The target is the putative phage-related baseplate assembly protein (GPW-like) from Campylobacterales, possibly a single domain of it.

Target sequence: MSYLITLEDSIKRILLTPLGTRVMLPTFGSKLHTLIDKRADQTWKLLFISYVYEALKKWEPRAKIRKAIPNIDAVSGEVTISLELESADANQIQKLEIVYASA

Starting nanobody, numbered sequentially along the chain: QVQLVESGGGLVQAGGSLRLSCAASGFNLGVWRMEWYRQAPGKEREGVAVIPMFGHGTRYADSVKGRFTISRDNAKNTVYLQMNSLKPEDTAVYYCNVEGFDDDGYVLDYWGQGTQVTVSA

Computed backbone of the complex, before any changes:
């Protein structure tokens, strides 16, 4: 099994799991759910980026985040996360697009 | 020129206290993530204390909980580590790390040079 495939799955699990929803590990996940239905201004964007970064820093130490950008489709309301990652075992940059919320 | 400069290390008796400072220049710490790490001889660098971005929910390594306190003073552009009830096992070089984002969403990451802390029995 490729480490990069496992890394993507780990990152999706971390970001898509609201904090407090895993009974045996309530600190696992992210606070991204607290930003749903809020106005998407610059403060929202900074909080979104920070919640992504802090969750991955805590739960996925094998990847170093270089860049994190939220994107919102103005019509559908879909939220995606564009990530650039540097893996711990390679000098390679990986780019991921993660759908956080579908309309 | 961006710099982080640690100070306040030294030799102290077991049970004693030290306060480490990490002064930032060339940028403002603001709401950036702030962390202290330490590295003892022959060991991997380990995280000791962190202030997450926007400052909510400081966290500590289990080995230092109740003894160490991380804080910041934005007016002085400085992060601190108050270390109480020091033990010989706390002997290490202590490093300051700060992380934030630029306007394009790229991570910015700065490290200090380290300050030695030595705790005698």
């Amino acid at each position: 099994m490729s480490y990069l495939i496992t890394l993507e799955d780990s990152i999706k699990r971390i970001l898509l799991t609201p904090l407090g929803t895993r009974v045996m590990l309530p600190t696992f996940g992210s606070k991204l759910h607290t930003l749903i239905d809020k106005r998407a201004d610059q403060t929202w964007k900074l909080l979104f980026i920070s919640y992504v970064y802090e969750a991955l820093k805590k739960w996925e130490p094998r990847a170093k985040i270089r860049k994190a950008i939220p994107n919102i489709d103005a019509v559908s309301g879909e939220v995606t996360i564009s990530l650039e990652l540097e893996s711990a075992d390679a000098n390679q940059i990986q780019k991921l697009e993660i759908v956080y919320a579908s309309a | 020129q961006v710099q982080l400069v640690e100070s306040g290390g030294g030799l102290v008796q077991a049970g004693g206290s030290l306060r480490l400072s990490c002064a930032a220049s060339g940028f403002n710490l603001g709401v950036w993530r702030m962390e202290w790490y330490r590295q003892a001889p022959g060991k991997e660098r380990e995280g000791v204390a962190v202030i997450p971005m926007f400052g909510h929910g400081t966290r500590y390594a289990d080995s230092v909980k109740g003894r160490f306190t991380i804080s910041r003073d934005n007016a002085k552009n400085t992060v601190y580590l108050q270390m109480n009830s020091l033990k010989p096992e706390d002997t290490a070089v202590y490093y300051c790390n700060v992380e934030g984002f630029d306007d394009d969403g790229y991570v910015l990451d700065y490290w200090g040079q380290g300050t030695q802390v030595t705790v005698s029995a």

All structures and binding outcomes here were predicted by computation, and none was measured.

## Round 1: CDR3

D104L with Y106N was predicted to be harmful. Binder Asp104 had only grazed target Lys67 and Ile69, while Tyr106 had rested against target Arg66 and Lys67. Losing that aromatic surface, or an acid near basic residues, may have mattered, but the variant could not be placed reliably. The starting design remained the reference.

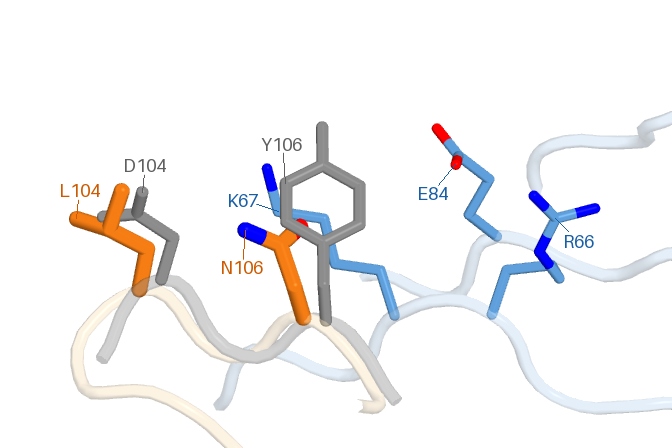
D104L and Y106N near target Arg66, Lys67 and Glu84, with old side chains gray, new ones orange and target residues blue. Throughout, dashed lines are the polar contacts of just the one model drawn; the description keeps to bonds found in a majority of the models.

## Round 2: CDR3

With Y106Q and V107F, predicted affinity rose, and this became the reference. Binder Gln106 kept only the contact with target Lys67. Phe107, like the valine, lay against target Tyr53, Ile65 and Arg66 and hydrogen-bonded to Arg66 backbone to backbone. Binder Phe101 also reached target Ile65, while binder Glu99 lost its packing against Tyr53. The larger ring plausibly covered this patch better, though neither mutation was tested alone.

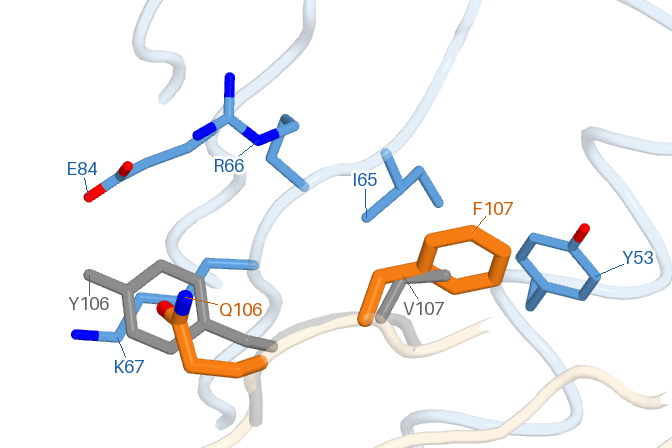
Y106Q and V107F with target Tyr53, Ile65, Arg66 and Lys67.

## Round 3: CDR2 and CDR3

P52H and F101Y ranked far lower and were dropped. Binder Pro52 had touched target Glu54, and Phe101 had sat against target Ile49, Tyr53 and Ile65. No dependable pose emerged, but a hydroxyl could be costly to bury in such nonpolar surroundings.

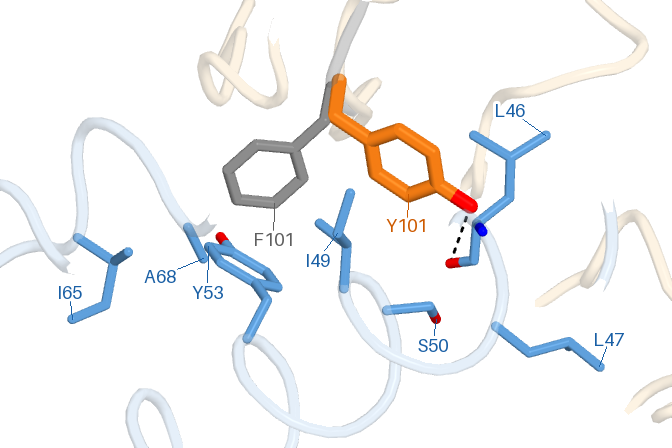
F101Y among target Ile49, Tyr53, Ile65 and Ala68.

## Round 4: CDR3

The modelled interface deteriorated sharply with E99L and F107H, leaving the reference unchanged. Binder Glu99 had made a hydrogen bond to target Tyr53 and a salt bridge to target Lys57, neither possible for leucine. Histidine also made the binder's ring at 107 smaller and more polar. With the pose uncertain, either could have been responsible.

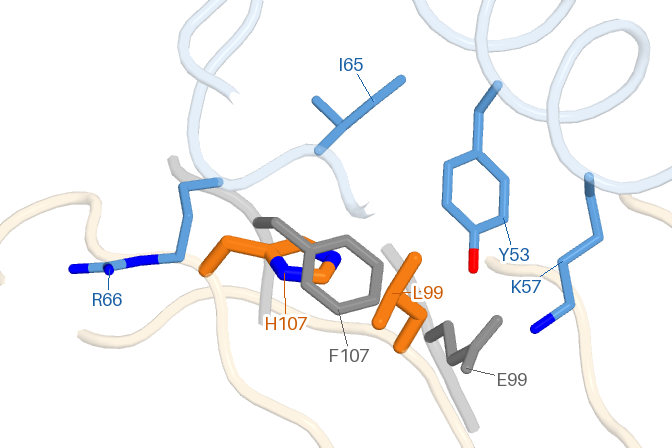
E99L and F107H laid onto the earlier pose, beside target Tyr53, Lys57, Ile65 and Arg66.

## Round 5: CDR2 and CDR3

M53I plus F107L was expected to be a much weaker binder and was not kept. Binder Met53 had lain along target Ser50, Tyr53 and Glu54, with a backbone hydrogen bond to Glu54. A branched isoleucine might fit there poorly, and leucine lacks the flat face of binder Phe107, but no trustworthy pose showed which mattered.

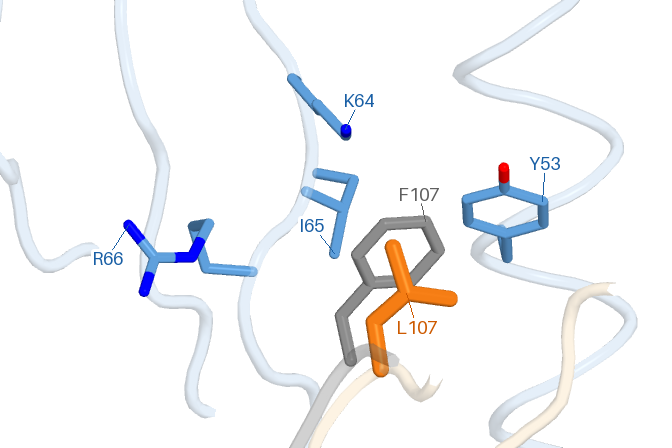
F107L near target Tyr53, Ile65 and Arg66.

## Round 6: CDR2 and CDR3

Predicted affinity fell steeply with F54Y and Q106G, so the reference stood. Binder Phe54 had covered target Leu46, Leu47 and Ser50, and Gln106 had touched target Lys67. The variant's placement was unresolved. Glycine may have loosened the backbone next to binder Phe107, or the added hydroxyl may have suited the leucines poorly.

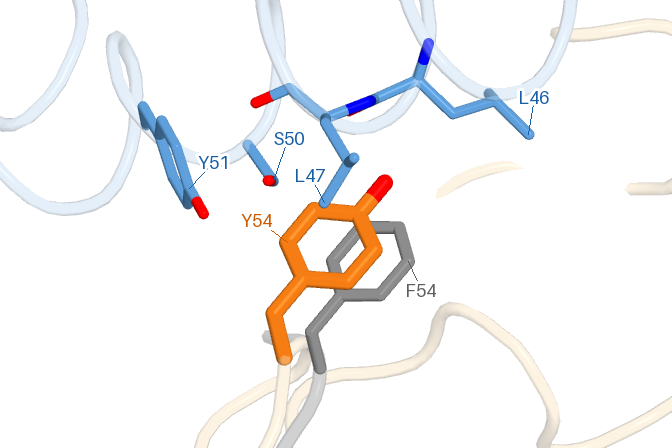
F54Y laid onto the earlier pose, with target Leu46, Leu47, Ser50 and Tyr51.

## Round 7: CDR3

F101Y together with G105W was predicted to be very harmful and was discarded. Binder Gly105 had formed a main-chain hydrogen bond with target Ala68. No credible pose showed where the tryptophan went, and because F101Y had also featured in round 3, the loss could not be pinned on the new bulk.

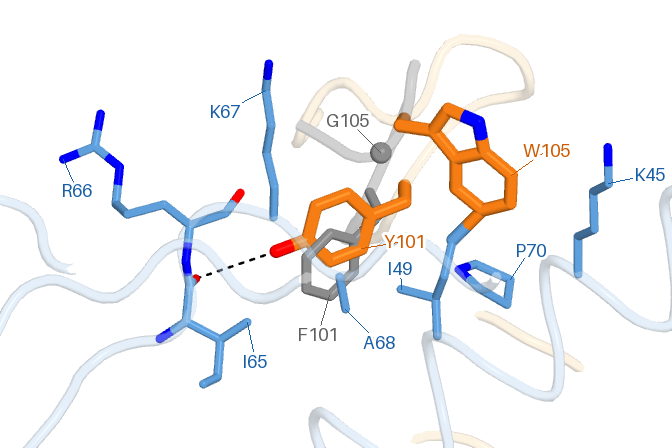
F101Y and G105W near target Lys45, Ile49, Ile65, Ala68 and Pro70.

## Round 8: CDR3

Combining E99F and F107L gave a far lower ranking, and neither was retained. The binder gave up both the carboxylate that engaged target Tyr53 and Lys57 and the ring that met target Tyr53, Ile65 and Arg66. A phenylalanine at 99 apparently did not compensate, though the pose was unreliable.

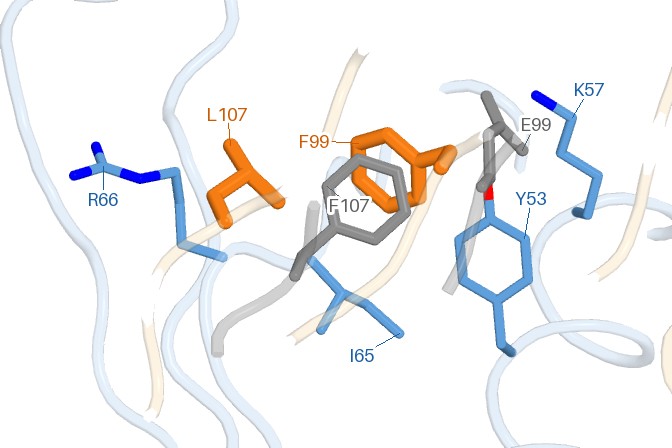
E99F and F107L laid onto the earlier pose, beside target Tyr53, Lys57, Ile65 and Arg66.

## Round 9: CDR3

E99D with F107L also left the modelled interface much worse and the reference in place. Aspartate preserved the binder's charge but shortened its reach toward target Tyr53 and Lys57. No firm pose resulted, and the recurring leucine at 107 was equally suspect.

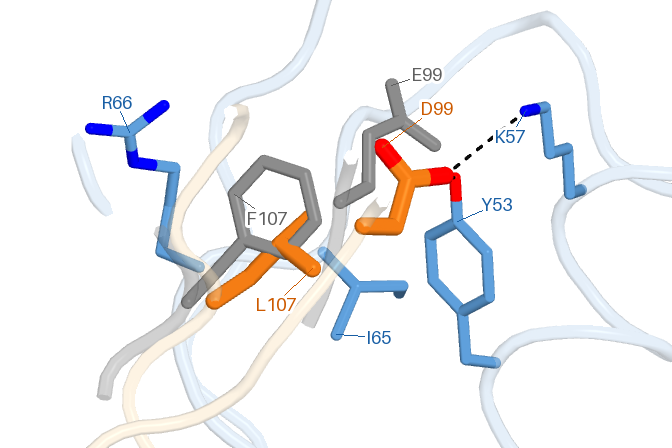
E99D and F107L with target Tyr53, Lys57, Ile65 and Arg66.

## Round 10: CDR1 and CDR2

G30D and P52L were predicted to be helpful, giving a new reference. Binder position 30 made no persistent target contact before or after, and Leu52 touched target Glu54 as proline had. The differences lay nearby: binder His56 gained a hydrogen bond to target Ser50 and contact with target Tyr51, although binder Arg59 approached the like-charged target Lys58. Replacing proline may have let CDR2 settle differently, but Asp30 could also have contributed.

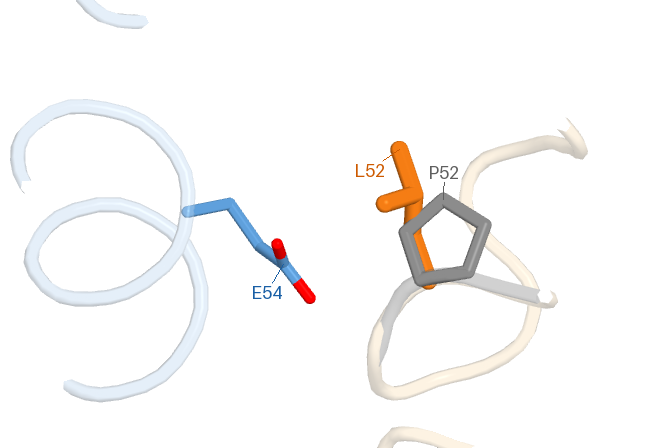
P52L beside target Glu54.

## Round 11: CDR2 and CDR3

The pair F54V and F101Y ranked far below the new reference and was set aside. Valine offered less binder surface to target Leu46 and Leu47, but no secure pose confirmed that as the cause. Tyrosine at binder position 101 had now accompanied large predicted losses with different partners.

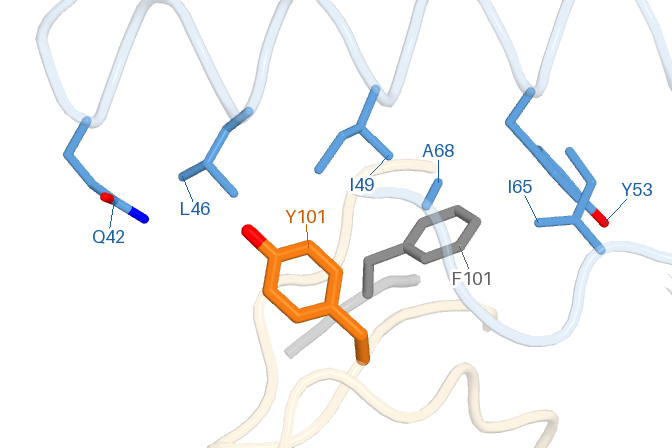
F101Y laid onto the earlier pose, among target Ile49, Tyr53, Ile65 and Ala68.

## Round 12: CDR3

With E99D and D104G, predicted affinity dropped heavily, and both were rejected. Binder Asp99 still hydrogen-bonded to target Tyr53 and now leaned against it, Gly104 remained peripheral, and Gln106 gained a hydrogen bond to the backbone of target Arg66. However, binder Leu52 lost contact with target Glu54, and binder Met53 and His56 lost their hydrogen bonds to target Glu54 and Ser50. Perhaps accommodating the shorter acid displaced CDR2.

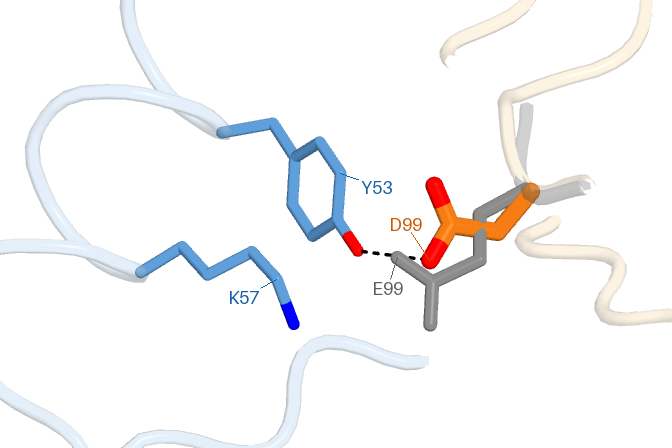
E99D with target Tyr53 and Lys57.

## Round 13: CDR3

E99D paired with D104S was expected to bind far more weakly, so the reference held. This time the binder could not be positioned with confidence. Serine in place of glycine at 104 brought no rescue, suggesting a problem with the shortened acid at 99, although both variants also removed the charge of binder Asp104.

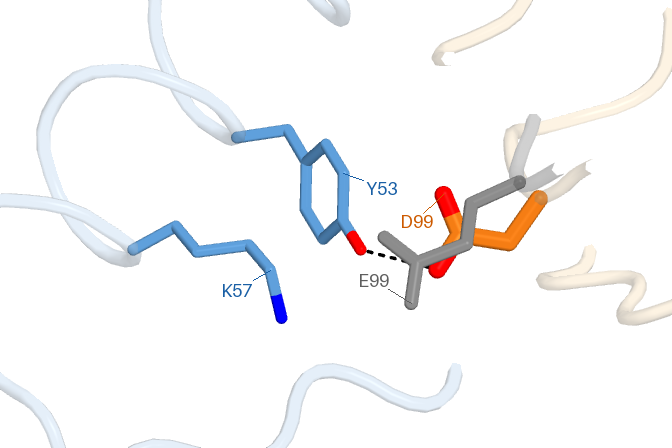
E99D near target Tyr53 and Lys57.

## Round 14: CDR3

The modelled interface deteriorated badly under F101Y and D104I, which were not carried forward. Binder Asp104 had been only marginally in contact, whereas Phe101 had sat against target Ile49, Tyr53 and Ile65. The pose was indeterminate, but the repeated pattern pointed toward the tyrosine hydroxyl.

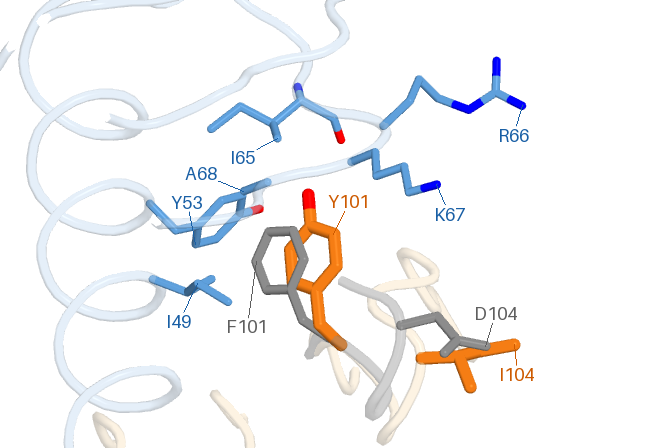
F101Y and D104I laid onto the earlier pose, near target Ile49, Tyr53, Ile65 and Lys67.

## Round 15: CDR2 and CDR3

F54G with Q106Y was predicted to be harmless, ranking about level with the reference, which stayed. Binder Gly54 merely brushed target Leu47, Ser50 and Tyr51, while Tyr106 added a hydrogen bond to target Lys67. Binder His56 traded its bond to Ser50 for contacts with target Lys31 and Glu54. Either the ring at 54 was dispensable or these gains offset its loss.

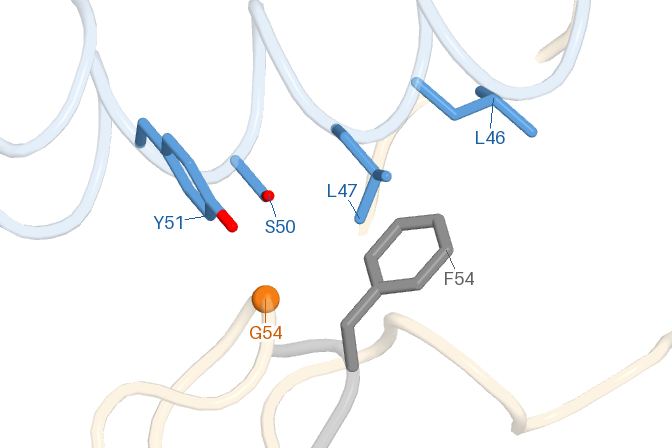
F54G facing target Leu46, Leu47, Ser50 and Tyr51.

## Round 16: CDR3

Introducing F101E and D103P sent predicted affinity far down, and the reference was retained. Binder Asp103 had only skimmed target Gln42. Without a convincing pose the cause stayed open: glutamate would bring a charge to target Ile49 and Ile65, and proline could distort the binder's loop.

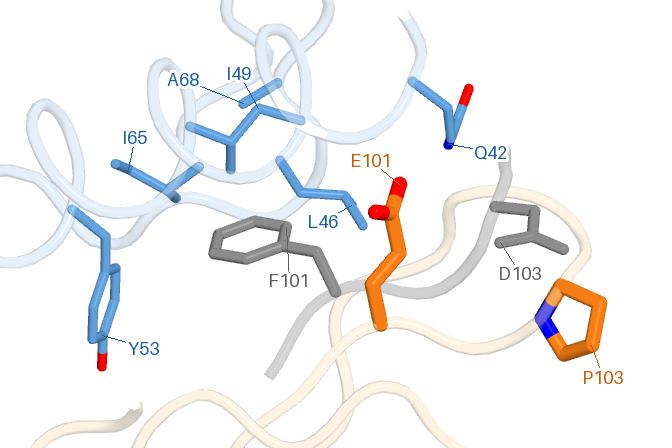
F101E and D103P laid onto the earlier pose, with target Gln42, Ile49, Tyr53 and Ile65.

## Round 17: CDR2 and CDR3

F54W and Q106N left predicted affinity essentially unchanged and were not adopted. Binder Trp54 spread over target Thr43, Leu46 and Leu47 and hydrogen-bonded to target Ser50, while binder His56 lost its own bond to that serine. Asn106 made only glancing contact with target Arg66 and Lys67. Its tolerance here hinted that D104L contributed to the loss in round 1, though the background differed.

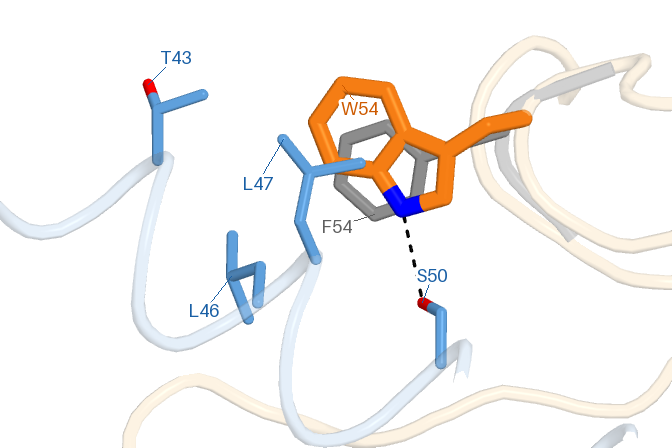
F54W against target Thr43, Leu46, Leu47 and Ser50.

## Round 18: CDR2 and CDR3

With F54P and G105W the modelled interface improved, and the variant became the reference. Binder Trp105 kept the main-chain bond to target Ala68 and added packing against target Lys45, Leu46, Ile49, Ile69 and Pro70. Binder Pro54 gave up the phenylalanine's packing but made a backbone hydrogen bond to target Ser50. Binder Val31 now reached target Leu46 and Ser50, and binder Arg33 met target Tyr53.

Covering that largely hydrophobic surface with an indole was the likeliest benefit, though it was not isolated. The same tryptophan had fared badly in round 7, where it was paired with F101Y and binder Phe54 still occupied target Leu46.

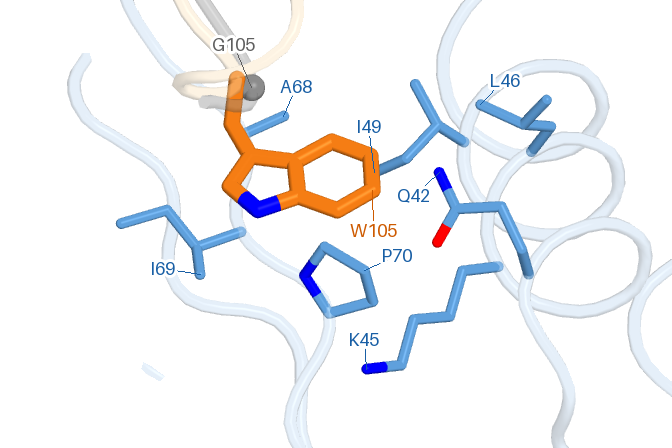
G105W among target Lys45, Leu46, Ile49, Ala68, Ile69 and Pro70.

## Round 19: CDR3

E99I and F101M ranked far lower and were dropped. Isoleucine could not reproduce binder Glu99's polar bonds to target Tyr53 and Lys57, and flexible methionine replaced a ring fitted against target Ile49, Tyr53, Ile65 and Ala68. The pose was too uncertain to separate the effects.

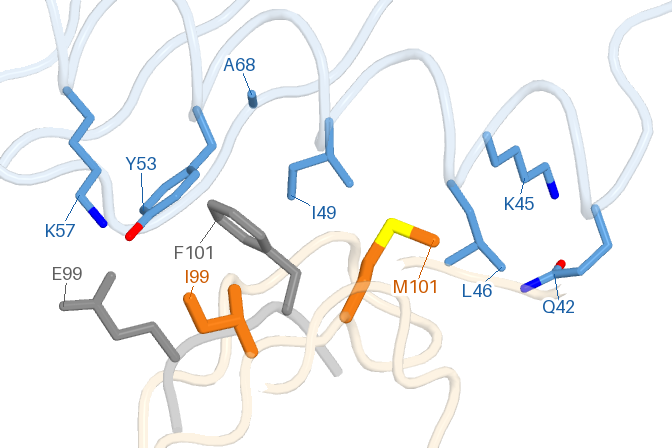
E99I and F101M near target Ile49, Tyr53, Lys57 and Ala68.

## What the target favors

The best design came from round 18 and carried G30D, P52L, F54P, G105W, Y106Q and V107F. It was expected to be a much stronger binder than the start, with moderate confidence in its modelled interface.

Final sequence: QVQLVESGGGLVQAGGSLRLSCAASGFNLDVWRMEWYRQAPGKEREGVAVILMPGHGTRYADSVKGRFTISRDNAKNTVYLQMNSLKPEDTAVYYCNVEGFDDDWQFLDYWGQGTQVTVSA

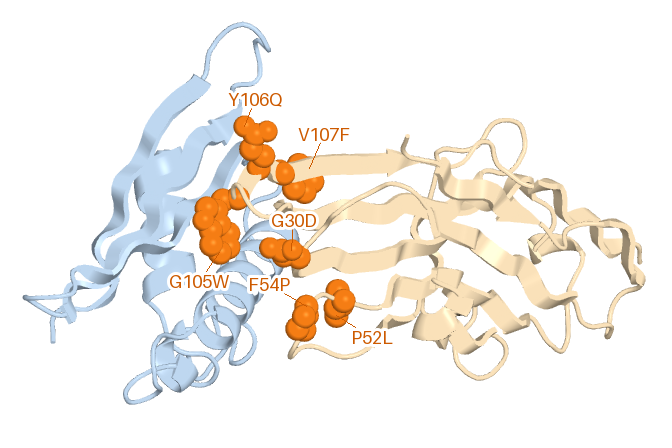
The final complex, with the target pale blue, the binder pale orange and side chains differing from the start as orange spheres.

The predictions favor an aromatic CDR3: phenylalanines at binder positions 101 and 107 around target Tyr53 and Ile65, and tryptophan at 105 over target Leu46, Ile49 and Pro70. They also favor keeping the backbone bonds from binder 105 and 107 to target Ala68 and Arg66, and a full-length glutamate at binder 99 for target Tyr53 and Lys57. Along the target helix, the preferred binder had Arg33, Leu52 and Met53 against target Glu54, with His56 at target Ser50 and Tyr51. Binder positions 54 and 106 accepted varied side chains in some combinations.

Every change to binder Glu99, Phe101 or Phe107 came with a large predicted loss, even conservative swaps to aspartate, tyrosine or leucine, respectively, and no variant replacing Asp104 held its ground. Mutations always came in pairs, so individual blame is inferred, but these are the substitutions the predictions suggest avoiding.